# A minibinder for a clostridial 7,8-dihydroneopterin aldolase

A leucine on a short helix is the landmark of this site, with side chains from several parts of the binder gathered around it. It belongs to 7,8-dihydroneopterin aldolase from Clostridia, an enzyme of folate biosynthesis. All structures and binding outcomes here are computed predictions, not laboratory measurements.

Target sequence: MEKEDLLLVKGMQFWAKHGYFPEENTLGQRFVVDVEVSIDMSHTCTTDDLTGSLSYMDVYAIAERVATKEQYRTVQRIAQRIADEIIAAYPIKQVRVTVKKPSVAIGGIVEYSGCSIVREPQKN

Starting binder: GLSPAEREEDLRYSLAYESFVENLALMKANGASKEEIRALVEEFKAAVPVLPDEETEGIVKRFFPGLTLYDLFN

Structure prediction before any mutation:
């Protein structure tokens, strides 16, 4: 079991024209994004003060911008872009980004298809 | 950016696409007739006239391999 504090923003829904198939780029579909950020929240937990800390509103704004203002062919690329932006903007330990397509034309009944990636800030 | 009317059209198209995919999946699972599939495709084509027939056929074939629009309408 992981024992790190997590900031969660799950089930974020965006309509966008990402996709590998041309009809997805023309018609668009819903994408569902989950973000889990590993970050020390002990200060906020003990003081009730969020000043200067990563908030769930900051996470949502990044996901919304990438999902609705950029366009990619793959869910993997969307997930990577969201992870990159979070890592660039905030001093986090780790981020998991999950991007789902509930309406995937895969040839059968599925709840969704998608990907989940984990990224950490790079050390130089 | 998109006008309010253009945003509403985009949403309408995406909802039509999502409904089409969902209904094709259910029709495959439940053994729908050609007539039922044709009716669904007719409704979809009417809702999204911007989509070329080739692309509509591609979607259908992911659920019903070998089924062409020609087969459905002839």
């Amino acid at each position: 079991m992981e024992k790190e504090d997590l900031l969660l923003v799950k089930g974020m829904q965006f309509w966008a024209k990402h996709g590998y198939f041309p009809e997805e780029n023309t018609l668009g579909q819903r994408f569902v994004v989950d973000v889990e950020v590993s970050i020390d929240m002990s200060h906020t937990c003990t003081t009730d003060d969020l000043t200067g800390s990563l908030s769930y509103m900051d996470v949502y704004a990044i996901a919304e911008r990438v999902a609705t203002k950029e366009q990619y062919r793959t869910v993997q690329r969307i997930a990577q872009r969201i992870a990159d932006e979070i890592i660039a903007a905030y001093p986090i330990k780790q981020v998991r980004v999950t991007v789902k397509k509930p309406s995937v034309a895969i040839g059968g009944i599925v709840e969704y298809s998608g990907c989940s990636i984990v990224r950490e800030p790079q050390k130089n | 950016g998109l006008s309010p009317a253009e945003r509403e059209e985009d949403l309408r198209y995406s909802l039509a696409y999502e409904s089409f995919v969902e209904n094709l999946a259910l029709m495959k699972a439940n053994g729908a007739s050609k007539e039922e599939i044709r009716a669904l495709v007719e409704e979809f084509k009417a809702a999204v006239p911007v989509l070329p027939d080739e692309e509509t056929e591609g979607i259908v074939k992911r659920f019903f391999p070998g089924l062409t629009l020609y087969d459905l309408f002839n």

The 74-residue binder lays its first helix across the target's Trp15, Leu27 and Ser103 toward Ile109. Its second helix and the following loop help enclose Leu27, while its third helix meets Glu23 and Ala105. Each variant is built on and compared with the baseline, the best design so far. Substitutions are always in the binder.

## 1. Positions 15 and 63

Serine goes in place of Leu15, which grazes the target's Trp15, and methionine in place of Phe63, which rests on the target's Ala105 and Gly107. In their presence, predicted binding is greatly diminished, and the baseline stands.

Met63 keeps the same partners, but Ser15 has no lasting contact and the binder's Arg62 leaves Ala105. A flexible chain may cover this loop less well than a flat ring, though either substitution could be responsible.

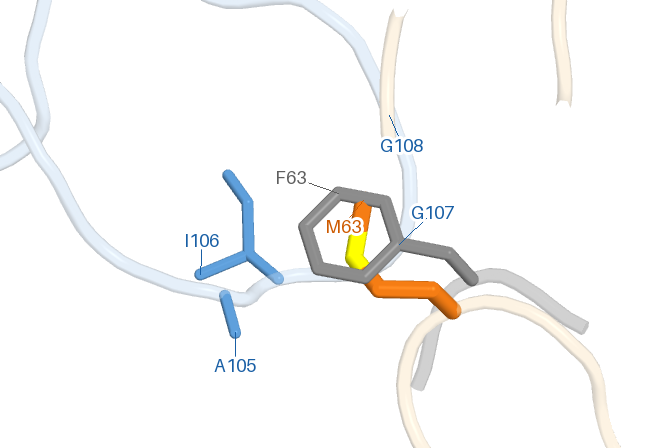
Methionine (orange) in place of Phe63 (gray), beside the target's Ala105 and Gly107 (blue). Only one of the repeated predictions is pictured each time, with dashes for its possible hydrogen bonds; the discussion ignores those that don't recur across predictions.

## 2. Position 14

Alanine goes in place of Ser14, which sits against the target's Gly28 and forms a backbone-to-backbone hydrogen bond with Leu27. This binder outperforms the baseline in predicted binding and replaces it.

Ala14 preserves both interactions and adds the target's Trp15, which the binder's Leu15 and Glu18 now also pack against. The backbone bond needs no hydroxyl, and a methyl group probably suits both the helix and this close, nonpolar spot.

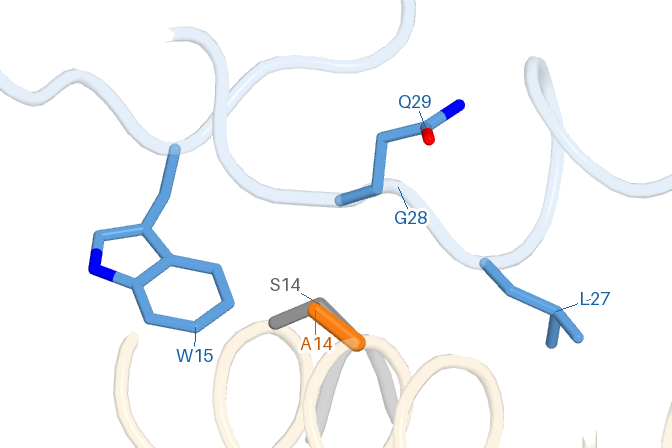
Alanine in place of Ser14, with the target's Trp15, Leu27 and Gly28.

## 3. Positions 13 and 59

This variant has leucine in place of Tyr13, on the target's Leu27, and asparagine in place of Ile59, on the target's Glu23. The pair sharply reduces predicted affinity and is dropped.

No reliable bound arrangement emerges, so the new contacts are unknown. Asparagine is polar and a poor helix former, and may unsettle the third helix, but its effect cannot be separated from that of Leu13.

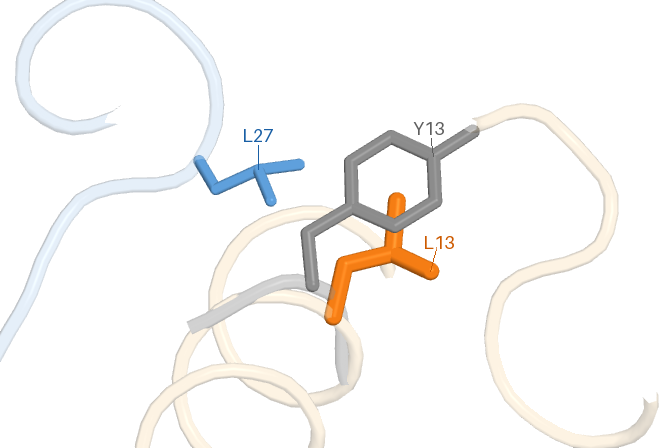
Leucine in place of Tyr13, near the target's Leu27.

## 4. Positions 13, 22 and 48

Glutamine goes in place of Tyr13 and threonine in place of Val48, both neighbors of the target's Leu27. Aspartate goes in place of Glu22, which has no persistent partner. With these substitutions, modelled binding appears enhanced, and all three enter the baseline.

Gln13 and Thr48 still touch Leu27, so its surroundings can accommodate polar groups. Asp22 hydrogen bonds to the target's Ser103, and the binder's Val21 reaches Val104. These additions may help, but no single substitution can be credited.

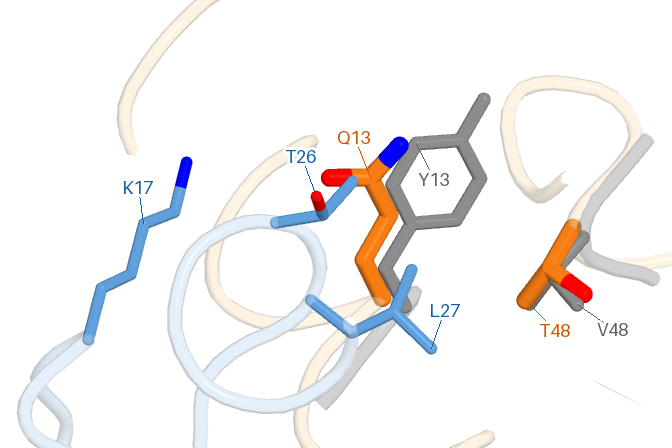
Glutamine in place of Tyr13 and threonine in place of Val48, around the target's Leu27.

## 5. Positions 25 and 59

Lysine goes in place of Ala25, which touches the target's Ile109, and asparagine in place of Ile59, beside the target's Glu23. The resulting binder falls far below the baseline in predicted binding and is set aside.

The complex is too uncertain for its contacts to be read. Asn59 is shared with variant 3, which makes it a suspect, although a charge beside nonpolar Ile109 could also be costly.

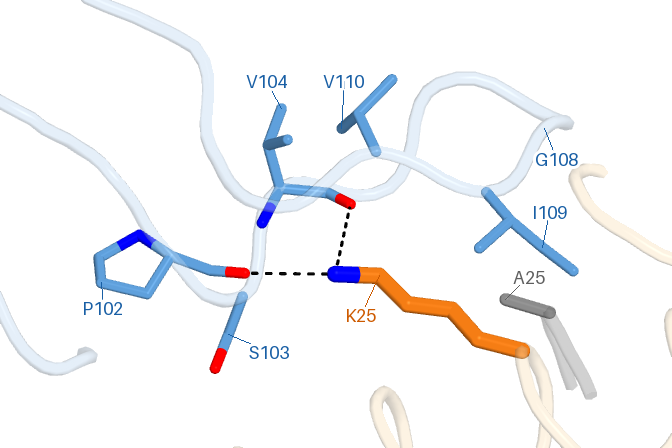
Lysine in place of Ala25, near the target's Val104 and Ile109.

## 6. Positions 14 and 18

Glycine goes in place of Ala14, which meets the target's Trp15, Leu27 and Gly28. Aspartate goes in place of Glu18, which lies against the target's Gln29, Arg30 and Ser103 and hydrogen bonds to the Arg30 backbone. The substitutions greatly reduce computed affinity, and neither is kept.

Gly14 retains only the backbone bond to Leu27. Asp18 still bonds to the Arg30 backbone and adds a hydrogen bond to Trp15. Lost methyl packing may contribute, as may the weaker helix preference of both new residues.

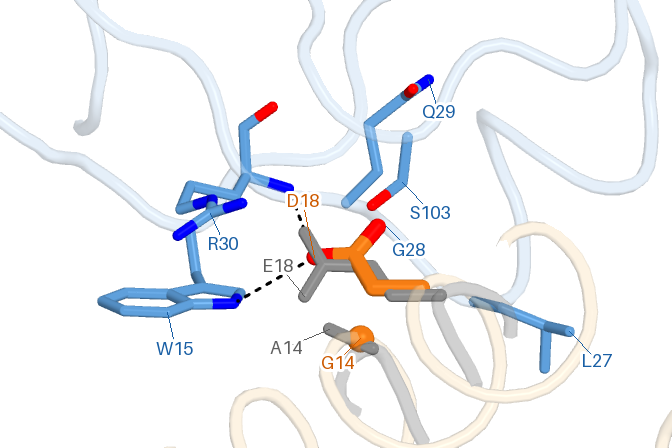
Glycine in place of Ala14 and aspartate in place of Glu18, with the target's Trp15, Gly28 and Arg30.

## 7. Position 18

Lysine in place of Glu18 reverses the charge facing the target's Gln29, Arg30 and Ser103. In its presence, predicted binding is much weaker, so Glu18 stays.

Lys18 touches only Ser103, and the binder's Val21 loses Val104. Lysine cannot accept the hydrogen bond from the Arg30 backbone, and it brings a positive charge near an arginine. Both probably count against it.

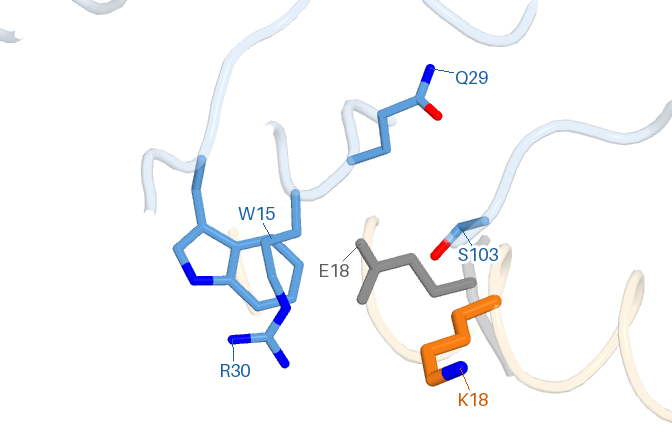
Lysine in place of Glu18, with the target's Gln29, Arg30 and Ser103.

## 8. Positions 13, 18 and 55

Arginine goes in place of Gln13, on the target's Leu27, and glutamine in place of Glu18, the partner of the Arg30 backbone. Alanine goes in place of Glu55, which touches the target's Pro22 and lies near the like charge of Glu23. This binder underperforms the baseline in predicted binding and is not retained.

Arg13 stays on Leu27. Gln18 touches Trp15 and Ser103 and hydrogen bonds to Arg30, but loses Gln29. Ala55 gives up Pro22 and only brushes Glu23. Any relief of repulsion may be outweighed by lost packing or the missing charge at 18.

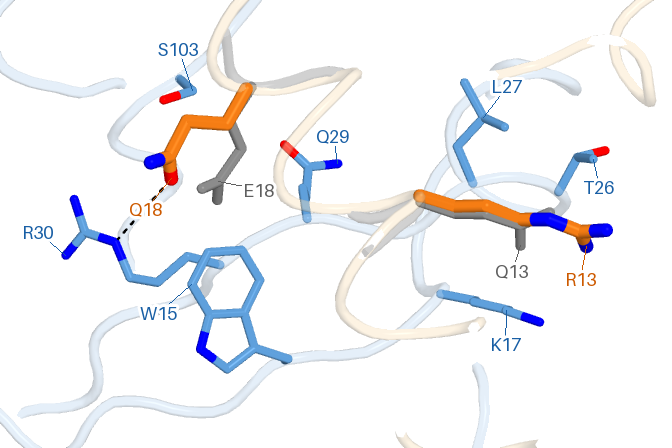
Arginine in place of Gln13 and glutamine in place of Glu18, with the target's Trp15, Leu27 and Arg30.

## 9. Positions 31 and 55

Asparagine goes in place of Gly31, a loop residue with no regular target contact, and tryptophan in place of Glu55, beside the target's Pro22 and Glu23. The substitutions enhance predicted affinity, and both are carried forward.

Trp55 lies against Pro22 and Glu23, while the binder's Tyr17 loses Glu23. An indole ring stacks well on proline and removes the meeting of like charges. That is a plausible explanation, though Asn31, still without a target partner, could act through the binder's fold.

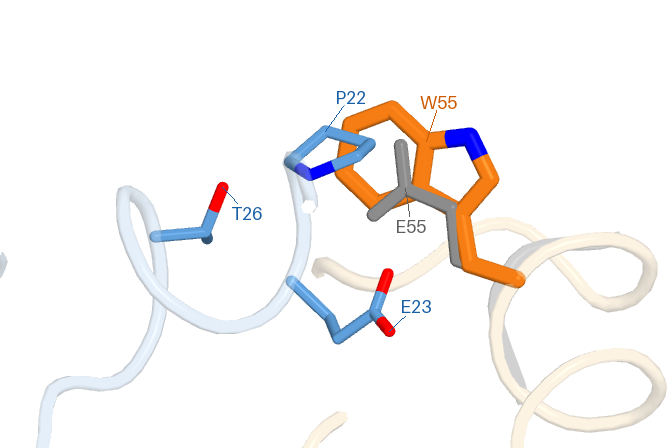
Tryptophan in place of Glu55, with the target's Pro22 and Glu23.

## 10. Positions 18 and 22

Aspartate goes in place of Glu18, which bonds to the target's Arg30 backbone, and glutamate in place of Asp22, which bonds to Ser103. With the acids exchanged, modelled binding appears greatly diminished, and the baseline is unchanged.

Both hydrogen bonds survive and Asp18 adds packing on the target's Trp15, so the contacts do not explain the loss. Asp18 also appears in variant 6, hinting that side-chain length matters here.

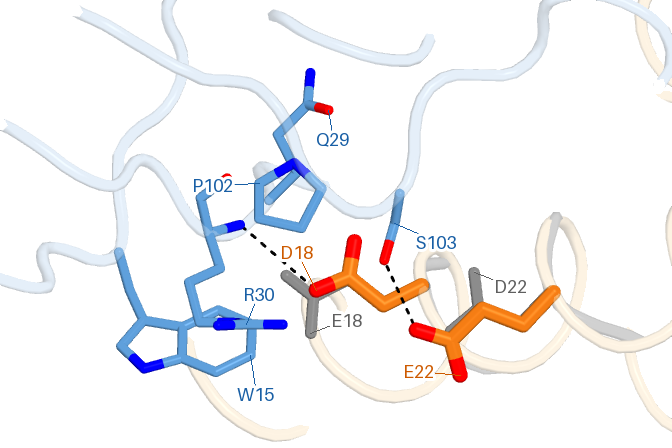
Aspartate in place of Glu18 and glutamate in place of Asp22, with the target's Arg30 and Ser103.

## 11. Positions 15, 17 and 21

Tyrosine goes in place of Leu15, at the edge of the target's Trp15. Phenylalanine goes in place of Tyr17, which covers Glu24, Leu27 and Gln29, and alanine in place of Val21, which spans Ser103 to Ala105. This binder trails the baseline by a wide margin in predicted binding and is discarded.

Tyr15 settles on Trp15, Phe17 trades Gln29 for Glu23, and Ala21 reaches only Ala105. The binder's Ala29 also leaves Ile109. Thinner packing along this target loop may be the cost, as may the missing hydroxyl at 17.

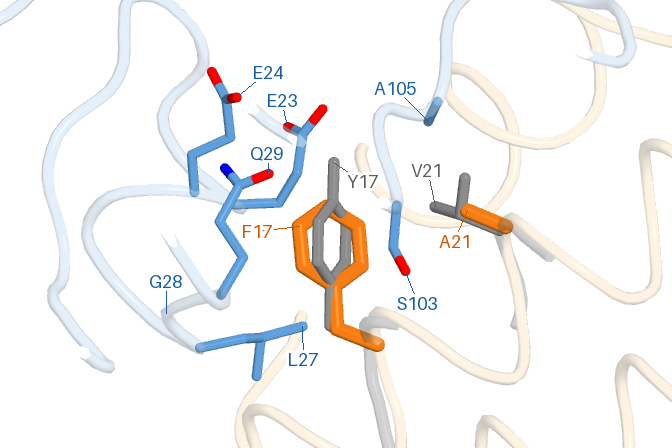
Phenylalanine in place of Tyr17 and alanine in place of Val21, with the target's Leu27, Gln29, Ser103 and Ala105.

## 12. Positions 18 and 63

Isoleucine goes in place of Glu18, the partner of the target's Arg30 backbone, and proline in place of Phe63, which covers Ala105, Gly107 and Gly108. The substitutions severely reduce predicted affinity and are dropped.

The binder finds no dependable placement. Isoleucine's side chain cannot hydrogen bond, and proline removes an aromatic ring and may distort the helix. Either could suffice.

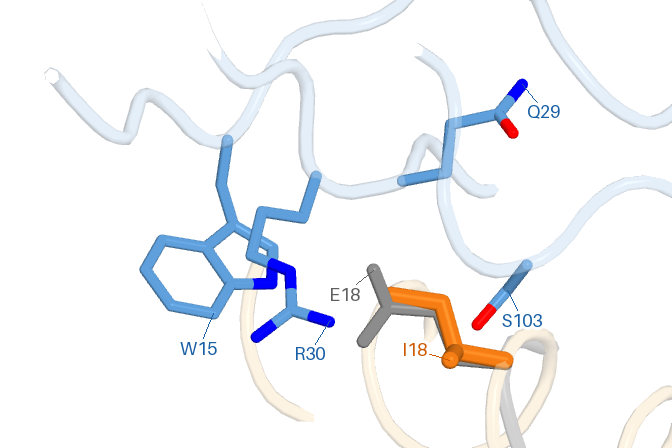
Isoleucine in place of Glu18, laid onto the earlier design's pose beside the target's Gln29, Arg30 and Ser103.

## 13. Position 25

Methionine goes in place of Ala25, next to the target's Ile109. In its presence, predicted binding appears essentially unaffected, and the baseline keeps alanine.

Met25 touches Val104 as well as Ile109. There seems to be room for a longer nonpolar chain, though the cost of ordering it may offset the added packing.

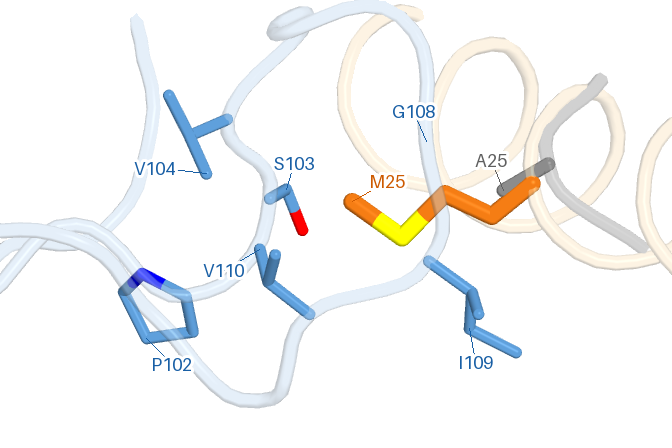
Methionine in place of Ala25, with the target's Val104 and Ile109.

## 14. Positions 13 and 28

Methionine goes in place of Gln13, on the target's Leu27, and isoleucine in place of Lys28, which hydrogen bonds to the Gly107 backbone. This binder underperforms the baseline in computed binding and is set aside.

Met13 still meets Leu27, but Ile28 merely skims Gly107 and Gly108. The binder's Ala29 loses Ile109, and Phe63 loses Gly108. Lysine may help pin this glycine-rich loop, although the substitution at 13 clouds that reading.

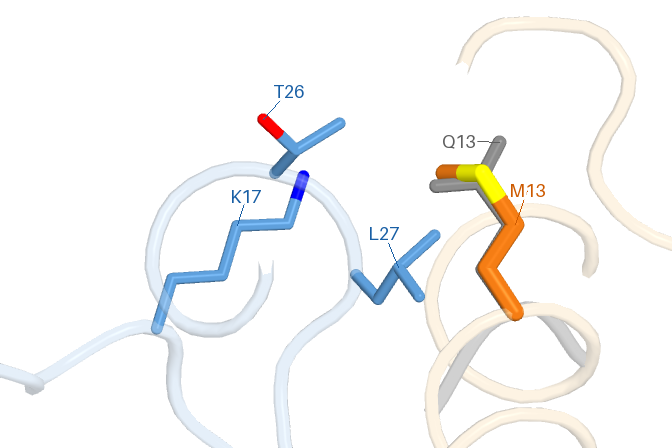
Methionine in place of Gln13, beside the target's Leu27.

## 15. Position 22

Glutamate goes in place of Asp22, which hydrogen bonds to the target's Ser103. The substitution is about neutral for predicted affinity, and Asp22 remains.

Glu22 makes the same bond, although the binder's Val21 loses Ser103 and Val104 and its Ala29 loses Ile109. Either acid seems to serve, which points to Asp18 as the main liability in variant 10.

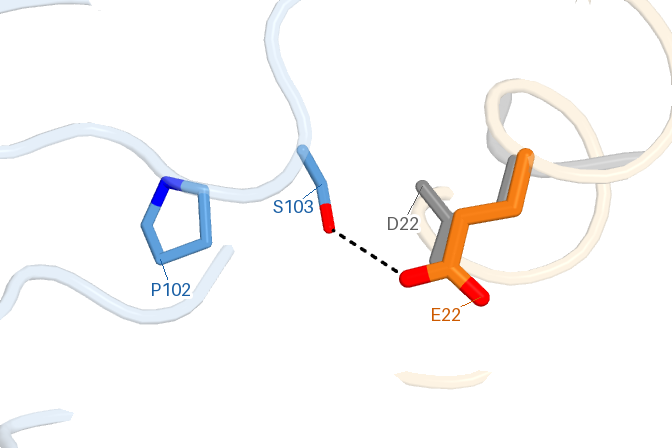
Glutamate in place of Asp22, with the target's Pro102 and Ser103.

## 16. Positions 17 and 44

Lysine goes in place of Tyr17, which covers the target's Glu24, Leu27 and Gln29, and methionine in place of Phe44, which also borders Leu27. With both present, predicted binding is greatly diminished, and neither is kept.

Lys17 touches Glu23 and Leu27, while Met44 has no stable target contact. The binder's Val50 moves onto Leu27, but Ala14 loses its backbone bond to that residue. The aromatic rings probably help seat the leucine, though their separate roles are unresolved.

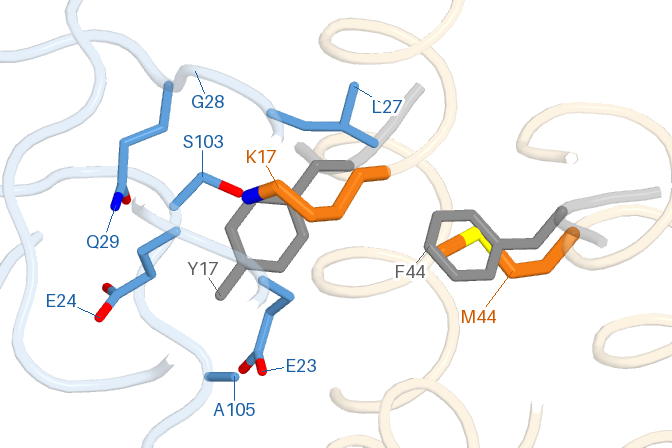
Lysine in place of Tyr17 and methionine in place of Phe44, with the target's Glu23, Glu24, Leu27 and Gln29.

## 17. Positions 13, 31 and 55

Asparagine goes in place of Gln13, on the target's Leu27, and glycine in place of Asn31, which has no target partner. Glutamate goes in place of Trp55, which covers Pro22 and Glu23. This binder falls below the baseline in predicted binding and is not adopted.

Asn13 keeps Leu27, and Gly31 remains without a partner. Glu55 touches Pro22 but again sits near the negative Glu23. The result agrees with variant 9 in favoring tryptophan, without isolating it.

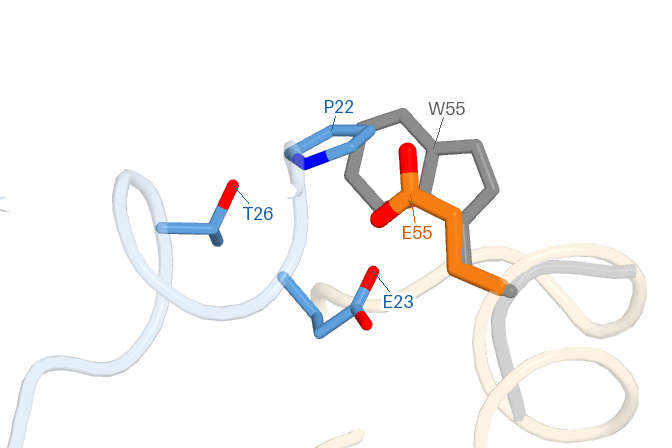
Glutamate in place of Trp55, with the target's Pro22 and Glu23.

## The resulting design

Variant 9 is the best overall, with a confidently modelled interface and far better predicted binding than the starting binder. It carries Gln13, Ala14, Asp22, Asn31, Thr48 and Trp55.

Final binder: GLSPAEREEDLRQALAYESFVDNLALMKANNASKEEIRALVEEFKAATPVLPDEWTEGIVKRFFPGLTLYDLFN

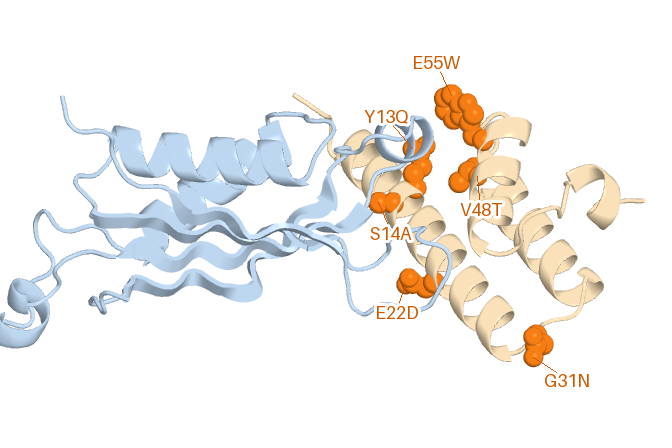
The final complex, with the target pale blue, the binder pale orange and the side chains that differ from the start as orange spheres.

## What this target wants

The predictions favor enclosing the target's Leu27 with the binder's aromatic Tyr17 and Phe44, alongside Leu51, with polar side chains tolerated at 13 and 48. At binder position 14 they favor alanine, whose methyl sits by the target's Gly28 while its backbone bonds to Leu27. At 18 they favor glutamate, reaching the target's Arg30 backbone. Single substitutions support the choices at 14 and 18, whereas the case for the aromatics rests on combinations.

Along the target loop from Ser103 to Ile109, the preferred binder has Val21 and Phe63 for packing, either acid at 22, alanine or methionine at 25, and Lys28 to bond with the Gly107 backbone. By the target's Pro22 and Glu23, it has Trp55 and Ile59. Salt bridges from the binder's Asp10 to Lys17 and from its Arg62 to Glu23 persist from the start, but their importance is untested.

The predictions argue most directly against lysine at 18, and also against shortening that residue to aspartate. On the less certain evidence of combined substitutions, they disfavor glycine at 14, asparagine at 59, an acid at 55, and the loss of the rings at 17, 44 or 63.